# Shaping an antibody against a clover Rx N-terminal domain protein

Target, an Rx N-terminal domain-containing protein from Trifolium: MNSPPRSTSTISSTKGPDSLPNVETLVESMKGMLREDLDNMLKTPWLVEHFLEIVEDLQSLATQLTPLQLGFLNQVKMVGNLLISDLPFIQSLDEASHKNINDLKRAHMIEAWTNIKAFARHL

Starting antibody Fv: VH: EVQLQQSGPGLVKPSQTLSLTCAISGDSINRRYASWNWIRQSPSRGLEWLGRTSLRSYRGNDYAVSVKSRITINPDTSKNQFSLQLNSVTPEDTAVYYCARLTIKDIAQLGAPFFDVWGQGTMVTVSS VL: QAVVTQPASVSGSPGQSITISCTGTSSDVGRYNYVSWYQQHPGKAPKLIIYETSKRPSGISYRFSGSKSGNTASLTISGLQAEDEANYYCSSAITPLSFGGGTKVTVL

The predicted pose of the binder on its target:
Amino acid sequence: MNSPPRSTSTISSTKGPDSLPNVETLVESMKGMLREDLDNMLKTPWLVEHFLEIVEDLQSLATQLTPLQLGFLNQVKMVGNLLISDLPFIQSLDEASHKNINDLKRAHMIEAWTNIKAFARHL
Amino acid sequence: EVQLQQSGPGLVKPSQTLSLTCAISGDSINRRYASWNWIRQSPSRGLEWLGRTSLRSYRGNDYAVSVKSRITINPDTSKNQFSLQLNSVTPEDTAVYYCARLTIKDIAQLGAPFFDVWGQGTMVTVSS
Amino acid sequence: QAVVTQPASVSGSPGQSITISCTGTSSDVGRYNYVSWYQQHPGKAPKLIIYETSKRPSGISYRFSGSKSGNTASLTISGLQAEDEANYYCSSAITPLSFGGGTKVTVL
């Protein structure tokens, strides 16, 4: 009768990335995220976190990017910045005194999202 | 092989601070696309997520609303471990506490995260 | 956000198939494939058995399968064995990291 390993993972096939993914993987992952509806992105905290992590990893590989890929990075950085600063306001539809500002922030996010999706078609 | 090893006292008096440590072997606390979580389990509340830390997340730490005013989770990169501190405990905080890694299968294929590695658990009793 | 609901208990005889439900809403379980399932034997930590609603980690028996219909995810255990007697928890990743209430499986 064999004892199972204590506190040892027996399902090691679920290992995630151990190192910095290459440019191809990061670009493809970001393109996949851009196929999600913006509404899903805004409702799903782990999607937002992964979006921002991919942006950070792409920035760390900036010297390996083509000019087109650098343009793509600049667009996704803009959305990343908006997610960090504006997401709480965009999700809040409850304050009448802030409604116009929140609507403007949401419109800006939609425009940025639309621009990235258009840009990604050229990759 | 990734392992999470917990340590810390099993008995804490009311109003004191519960402190636990989770040591990581076979992986790095800096692992990309992952976070390091504390979850507790009691008969009355089942499995309850308490919070997490991620050194790569823009937010760093994320805590459950129910404990947000009392909880701190600290990473220690030099020791490859992370801790739980829960202040001002009461008997309602009596539970088995687990640390767990939240991760994804593959960054290239978008997918929801899951808890794939768990510590052995620590029974913590809050009693005078 | 939304809390997923599980039955308190399910039982079956050796060799039978049983199904455990995890019911959410059309905005979480019904919309996305974000459910994970965990098995927990007494005195042990939970163990991941299904991720992304229907996928098995390496090392998990083919007797465990996950599926979804409407707003309900299901864990099916075929060829029920004594070792399957445990508590089973579901979680949906779109809600704040939360777990269902758990289902105790009894093998008769």
């Amino acid at each position: 009768m064999n004892s199972p390993p204590r506190s040892t993972s027996t399902i090691s096939s679920t290992k995630g990335p151990d190192s910095l993914p290459n440019v191809e993987t990061l670009v493809e992952s970001m393109k996949g995220m851009l196929r999600e509806d913006l509404d899903n992105m805004l409702k799903t905290p782990w999607l937002v976190e992964h979006f921002l992590e991919i942006v950070e990893d792409l920035q760390s590989l900036a010297t390996q990017l083509t000019p087109l890929q650098l343009g793509f990075l600049n667009q996704v950085k803009m959305v990343g910045n908006l997610l960090i600063s504006d997401l709480p306001f965009i999700q809040s539809l409850d304050e009448a005194s802030h409604k116009n500002i929140n609507d403007l922030k949401r419109a800006h996010m939609i425009e940025a999202w639309t621009n990235i999706k258009a840009f990604a078609r050229h990759l | 092989e990734v392992q999470l090893q917990q340590s810390g006292p099993g008995l804490v008096k009311p109003s004191q601070t519960l402190s636990l440590t989770c040591a990581i072997s076979g992986d790095s606390i800096n692992r990309r696309y992952a976070s390091w979580n504390w979850i507790r389990q009691s008969p009355s509340r089942g499995l309850e997520w308490l919070g997490r830390t991620s050194l790569r997340s823009y937010r760093g730490n994320d805590y459950a609303v129910s404990v947000k005013s009392r909880i701190t989770i600290n990473p220690d990169t030099s020791k490859n471990q992370f801790s739980l501190q829960l202040n001002s405990v009461t008997p309602e905080d009596t539970a088995v506490y687990y640390c767990a890694r939240l991760t994804i299968k593959d960054i290239a294929q978008l997918g929801a995260p899951f808890f794939d590695v768990w510590g052995q658990g620590t029974m913590v009793t809050v009693s005078s | 956000q939304a809390v997923v609901t599980q039955p308190a208990s399910v039982s079956g005889s050796p060799g039978q198939s049983i199904t455990i439900s995890c019911t959410g809403t059309s905005s979480d379980v019904g919309r996305y494939n974000y459910v994970s399932w965990y098995q927990q034997h007494p005195g042990k930590a939970p163990k991941l058995i299904i991720y992304e609603t229907s996928k098995r980690p390496s090392g998990i028996s083919y007797r465990f399968s996950g599926s979804k219909s409407g707003n309900t995810a299901s864990l099916t255990i075929s060829g029920l064995q004594a070792e399957d007697e445990a508590n089973y928890y579901c979680s949906s990743a779109i809600t704040p990291l939360s777990f269902g209430g758990g289902t105790k499986v009894t093998v008769l």

The site was mostly helical, with an acidic stretch (Glu49, Glu53, Glu56, Asp57), a hydrophobic patch (Met33, Trp46, Leu47) and a loop around Pro17 and Asp18. Antibody residues are marked HC (heavy chain) or LC (light chain) and numbered sequentially along each chain; unmarked residues belong to the target. All structures and binding effects here were computed, and none was measured.

## Trial 1: HC p.Tyr33His and p.Val117Thr

HC Tyr33 lay against Pro17, His50, Glu53 and Ile54 and hydrogen-bonded to Asp57. HC Val117 had no steady contact. With both replacements, the predicted interface became weaker. The antibody shifted, and histidine hydrogen-bonded to His50 but lost Pro17, Ile54 and Asp57. The smaller ring probably could not span the site.

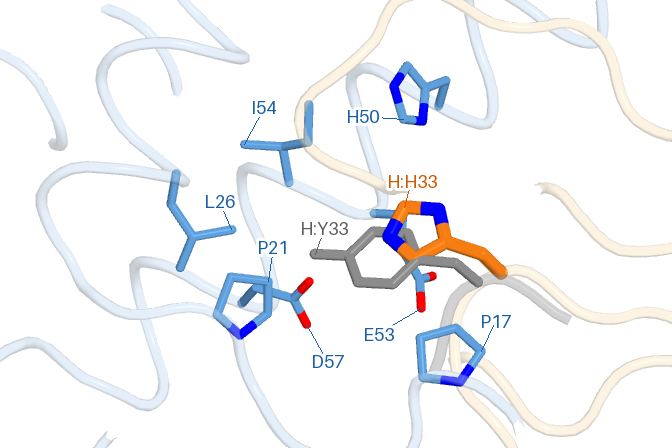
HC p.Tyr33His near His50, Glu53, Ile54 and Asp57, with the old side chain gray, the new one orange and target residues blue. Throughout, dashed lines are the polar contacts of just the one model drawn; some don't hold up in repeat predictions, and the text doesn't count them.

## Trial 2: HC p.Arg31Asp and p.Arg56His

HC Arg31 formed a salt bridge with Asp18, and HC Arg56 did so with Glu53 and Asp57. Next to the best design so far, this variant was predicted to bind far worse. No reliable binding position emerged. Removing positive charges from an acidic site while placing a negative one near Asp18 plausibly hurt.

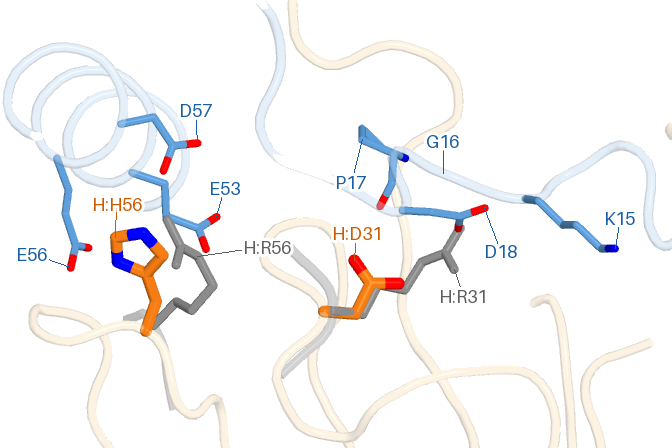
HC p.Arg56His and p.Arg31Asp, overlaid on the earlier pose, with Asp18, Glu53 and Asp57.

## Trial 3: HC p.Tyr33Asn and p.Leu110Phe

HC Tyr33 reached from Pro17 to Asp57, while HC Leu110 rested on Met33, Trp46 and Leu47. The computed standing of this pair was far below the best design so far. In a shifted pose, asparagine only grazed Glu53, and phenylalanine met Met33 and His50 but left Trp46 and Leu47. Either loss of packing could have been responsible.

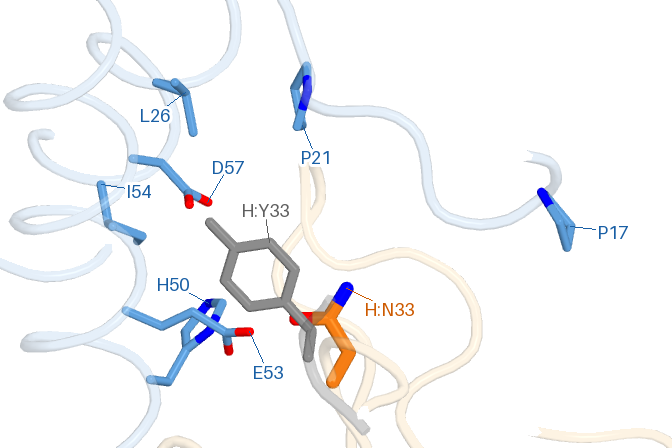
HC p.Tyr33Asn beside Pro17, His50, Glu53, Ile54 and Asp57.

## Trial 4: HC p.Ala112Lys and p.Val117Ser

HC Ala112 sat against Trp46, and HC Val117 had no lasting target contact. In silico, the replacements lowered affinity. Lysine hardly reached Trp46, the antibody moved, and HC Ile107 lost Ile54. A long, charged side chain may have fitted poorly here, though the serine could also have disturbed the CDR-H3 loop.

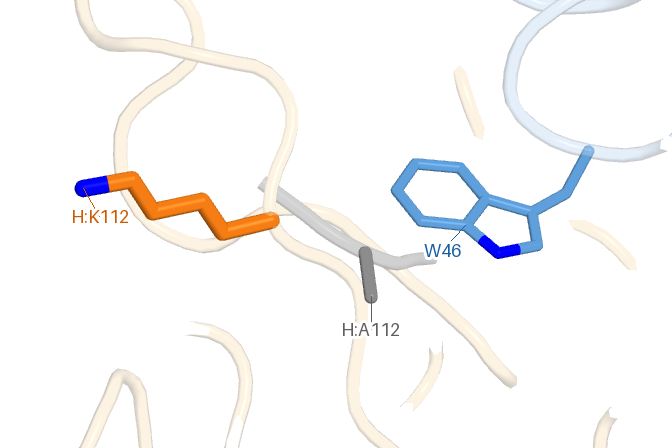
HC p.Ala112Lys beside Trp46.

## Trial 5: HC p.Arg32Val and p.Asp116Leu

HC Arg32 leaned on Leu20 and paired with Asp57, while HC Asp116 brushed Thr14 and Lys15. After these replacements, the complex was predicted to form far less readily. The pose changed, and leucine settled against Ser13 and Thr14, but valine only skimmed Pro17. Losing arginine's reach and charge was a likely cost.

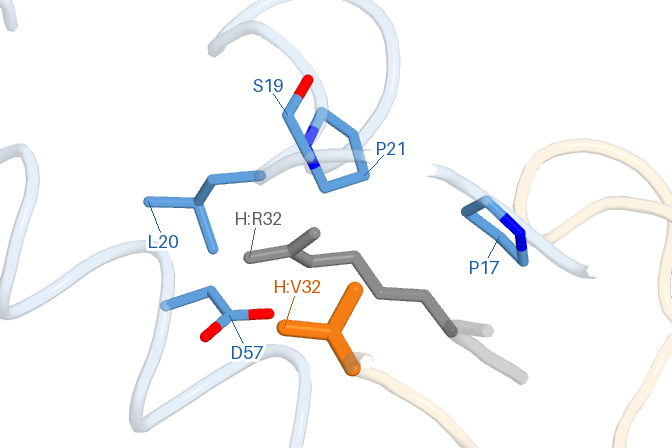
HC p.Arg32Val near Pro17, Leu20 and Asp57.

## Trial 6: HC p.Asn30Ser and p.Tyr58Phe

HC Asn30 had no steady partner, and HC Tyr58 lay against Val48, Leu52 and Ile84. With this pair, the modelled interface became stronger, and both replacements were carried forward. Phenylalanine contacted Leu52 and Glu53, while serine stayed clear of the target. A ring without a hydroxyl may have suited this partly hydrophobic surface, but the contacts offered no full explanation: the pose shifted and HC Arg31 lost its salt bridge to Asp18.

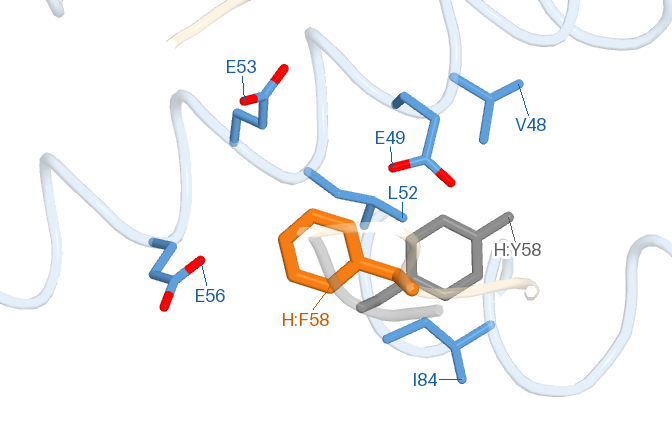
HC p.Tyr58Phe among Val48, Leu52, Glu53 and Ile84.

## Trial 7: HC p.Tyr33Phe and LC p.Ser58Thr

HC Tyr33 now touched Pro21, His50, Glu53 and Ile54, still hydrogen-bonding to Asp57. LC Ser58 touched Ser9. Compared with the best design so far, the variant was expected to bind far worse. Phenylalanine kept most of the packing but lost Pro21 and the bond to Asp57, and threonine lost Ser9. This suggested that the tyrosine hydroxyl mattered, although it was not tested alone.

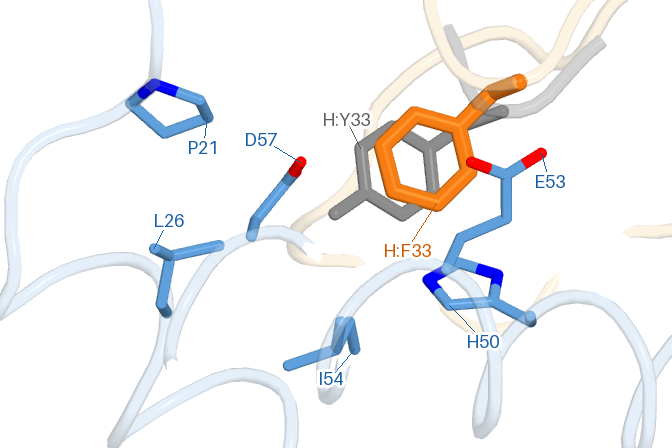
HC p.Tyr33Phe beside Pro21, His50, Glu53, Ile54 and Asp57.

## Trial 8: HC p.Phe58Tyr and p.Gly111Ser

HC Phe58 rested on Leu52 and Glu53, and HC Gly111 grazed Trp46. In the predictions, this pair underperformed the best design so far. Yet tyrosine, in a shifted pose, added hydrogen bonds to Glu53 and the Glu49 backbone, and serine still grazed Trp46. Burying the hydroxyl or losing glycine's flexibility may have outweighed the new bonds.

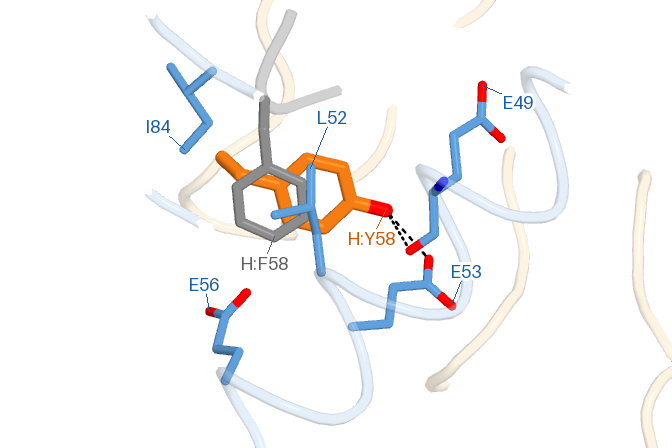
HC p.Phe58Tyr near Glu49, Leu52, Glu53 and Ile84.

## Trial 9: HC p.Arg56Val and LC p.Ile94Gln

HC Arg56 formed salt bridges with Glu53, Glu56 and Asp57, while LC Ile94 brushed Lys43 and Thr44. Computed affinity stayed about the same, and the replacements were not kept. Valine touched Glu53, and glutamine hydrogen-bonded to Thr44. As the antibody shifted, HC Arg32 took over salt bridges to Glu53 and Glu56, which probably compensated for the missing arginine.

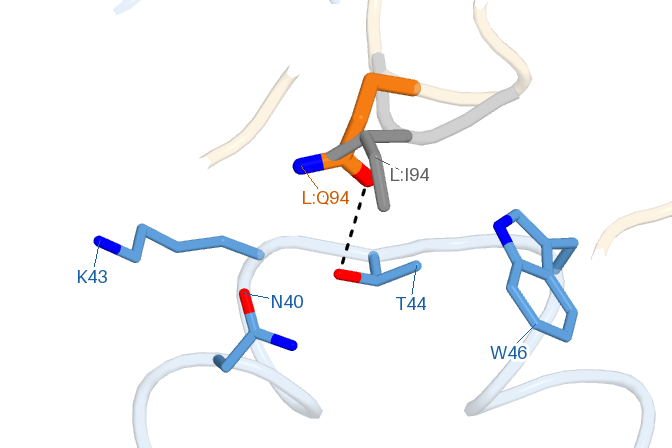
LC p.Ile94Gln near Lys43, Thr44 and Trp46, with the old antibody overlaid on the new pose.

## Trial 10: HC p.Ile104Leu and p.Phe114Met

HC Ile104 only skimmed His50, and HC Phe114 no longer had a steady contact. With these replacements, the complex was expected to form about as readily, so neither was retained. The pose moved and leucine nestled against Trp46 and His50, while methionine found no partner. These hydrophobic swaps seemed tolerated, but the added packing brought no net gain.

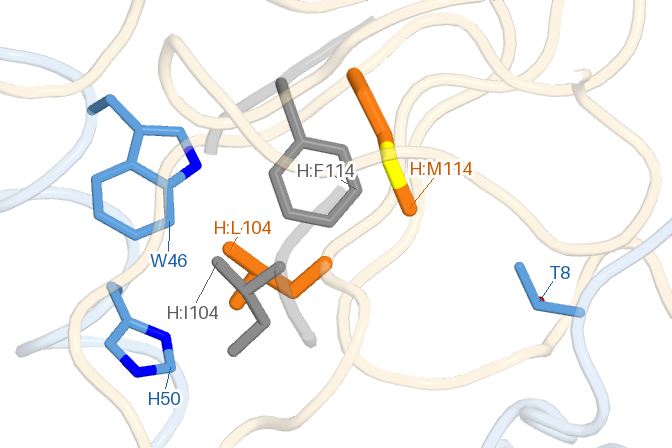
HC p.Ile104Leu and p.Phe114Met with Thr8, Trp46 and His50.

## Trial 11: LC p.Ala93Ser and p.Thr95Asn

LC Ala93 lay against Trp46 and hydrogen-bonded to it through its backbone. LC Thr95 had no steady contact. The pair made the predicted interface stronger, and both were carried forward. Serine kept the backbone bond, and asparagine lightly touched Trp46 and Leu93. Elsewhere, LC Pro96 met Trp46, LC Arg31 met Asn40 and HC Ser30 bonded to Asp18, although HC Arg56 lost Glu56. The benefit may have come indirectly, from a better-seated CDR-L3 loop.

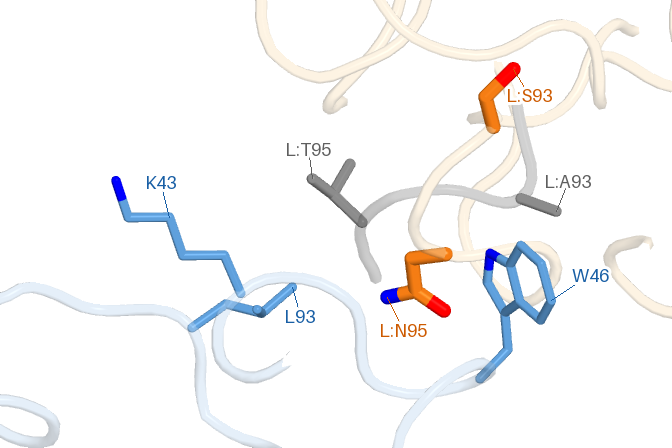
LC p.Thr95Asn and p.Ala93Ser near Lys43, Trp46 and Leu93.

## Trial 12: HC p.Ser54Tyr and LC p.Val29Ile

Neither HC Ser54 nor LC Val29 steadily touched the target. Beside the best design so far, the variant was predicted to bind about equally well and was set aside. Tyrosine just reached Glu49, and isoleucine stayed out of contact. The extra bulk apparently found little to hold.

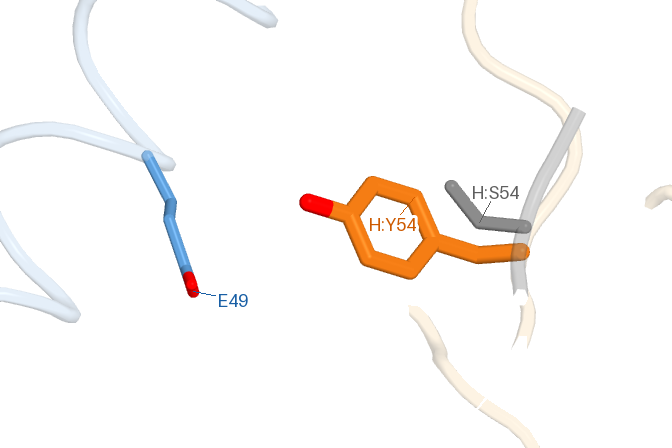
HC p.Ser54Tyr beside Glu49.

## Trial 13: HC p.Ser54Tyr and LC p.Tyr32His

HC Ser54 had no steady partner, whereas LC Tyr32 hydrogen-bonded to Glu36. In computed standing, this pair roughly matched the best design so far and was not adopted. The new tyrosine again brushed Glu49, and histidine lost Glu36 and only grazed Thr44. The bond to Glu36 therefore seemed dispensable.

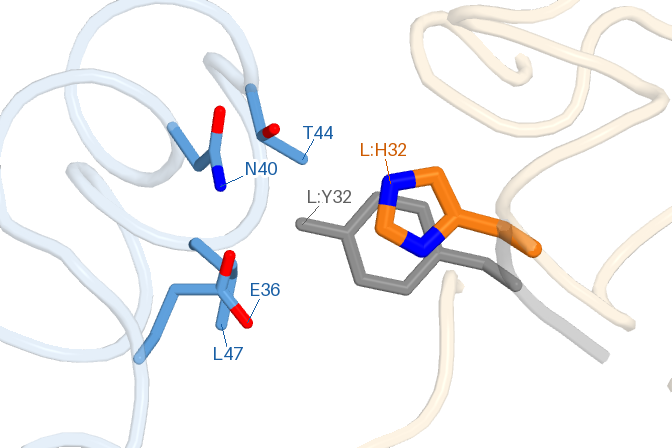
LC p.Tyr32His near Glu36, Asn40, Thr44 and Leu47.

## Trial 14: HC p.Ala112Pro and LC p.Tyr32His

HC Ala112 rested on Trp46, and LC Tyr32 bonded to Glu36. In silico, affinity was essentially unaltered, and neither replacement was kept. Proline, compact and nonpolar like alanine, held on to Trp46. This time histidine retained Glu36 and also met Thr44, Trp46 and Leu47. Losses elsewhere, including HC Leu110's contact with Leu47, may have offset those gains.

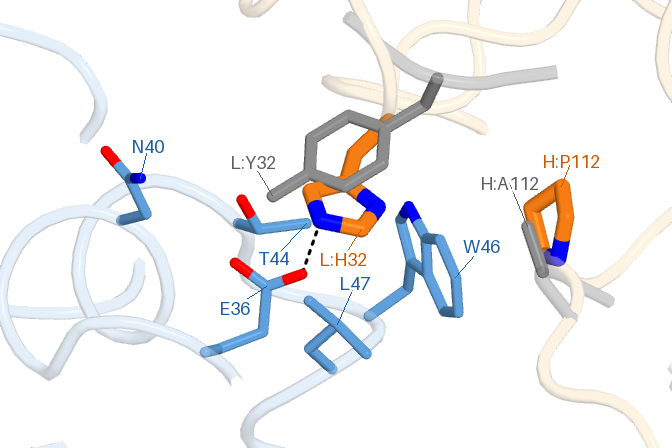
LC p.Tyr32His and HC p.Ala112Pro with Glu36, Thr44, Trp46 and Leu47.

## Trial 15: HC p.Arg32His and p.Lys105Val

HC Arg32 engaged the Asp18 backbone, Leu20 and Asp57, while HC Lys105 now lacked a steady contact. With both replaced, the modelled complex formed less readily. Valine touched Ile11, and histidine made only a hydrogen bond to Asp57. As in trial 5, a shorter, largely uncharged residue seemed unable to stand in for HC Arg32.

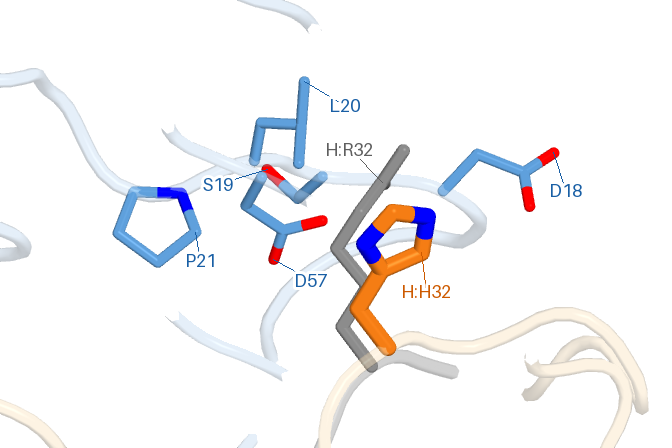
HC p.Arg32His near Asp18, Leu20 and Asp57.

## Trial 16: LC p.Tyr34Gly and p.Ser58Gly

LC Tyr34 lay against Trp46, and LC Ser58 no longer touched the target steadily. The predicted interface became neither clearly stronger nor weaker, and the pair was not kept. Neither glycine made steady contact, and HC Leu110 left Trp46 and Leu47 for His50. LC Tyr32 moved onto Thr44 and Leu47, perhaps making up the difference.

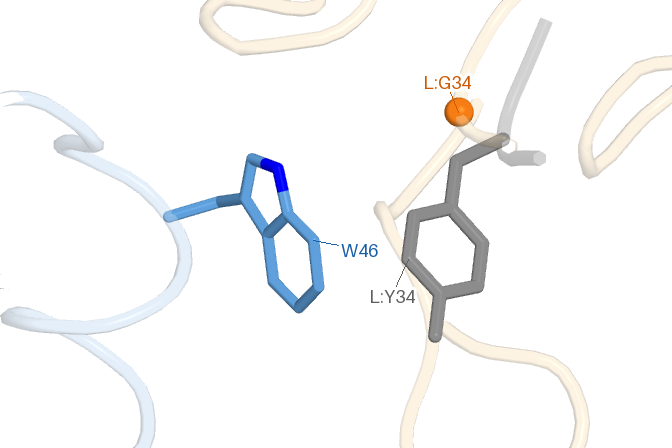
LC p.Tyr34Gly beside Trp46.

## What this target wants from a binder

The best design came from trial 11 and carried HC p.Asn30Ser, HC p.Tyr58Phe, LC p.Ala93Ser and LC p.Thr95Asn. Its interface was confidently modelled, and it was predicted to bind better than the start.

Final design: VH: EVQLQQSGPGLVKPSQTLSLTCAISGDSISRRYASWNWIRQSPSRGLEWLGRTSLRSFRGNDYAVSVKSRITINPDTSKNQFSLQLNSVTPEDTAVYYCARLTIKDIAQLGAPFFDVWGQGTMVTVSS VL: QAVVTQPASVSGSPGQSITISCTGTSSDVGRYNYVSWYQQHPGKAPKLIIYETSKRPSGISYRFSGSKSGNTASLTISGLQAEDEANYYCSSSINPLSFGGGTKVTVL

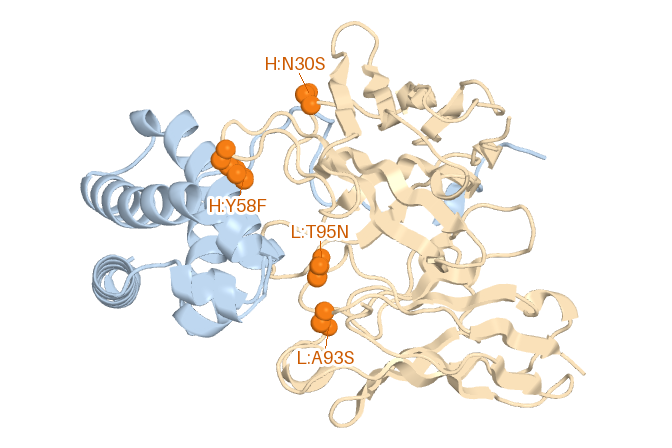
The whole final complex, with the target pale blue, the antibody pale orange and side chains that differ from the start as orange spheres.

On the acidic stretch, the predictions favored HC Tyr33, whose ring covered His50, Glu53 and Ile54 while its hydroxyl reached Asp57, and the long, positive HC Arg32 beside it. Every variant replacing either fared worse, though always with a second replacement present. HC Arg52, Arg56 and Arg59 supplied further salt bridges, with HC Arg56 replaceable when a neighbor took over.

On the hydrophobic surfaces, the favored designs placed HC Phe58 against Leu52 and Ile84, HC Ile107 against Pro21 and Ile54, and HC Leu110 against Met33, Trp46 and Leu47. Trp46 was also flanked by a compact nonpolar residue at HC 112, HC Pro113 and LC Pro96, and bonded to the backbone of LC Ser93. LC Tyr32 and Tyr34 were more forgiving.

The predictions argued against shortening HC Arg32 or Tyr33, dropping that tyrosine's hydroxyl, and, more tentatively, putting an acid near Asp18 or a lysine at HC 112. They favored keeping the central contacts and making modest changes around them.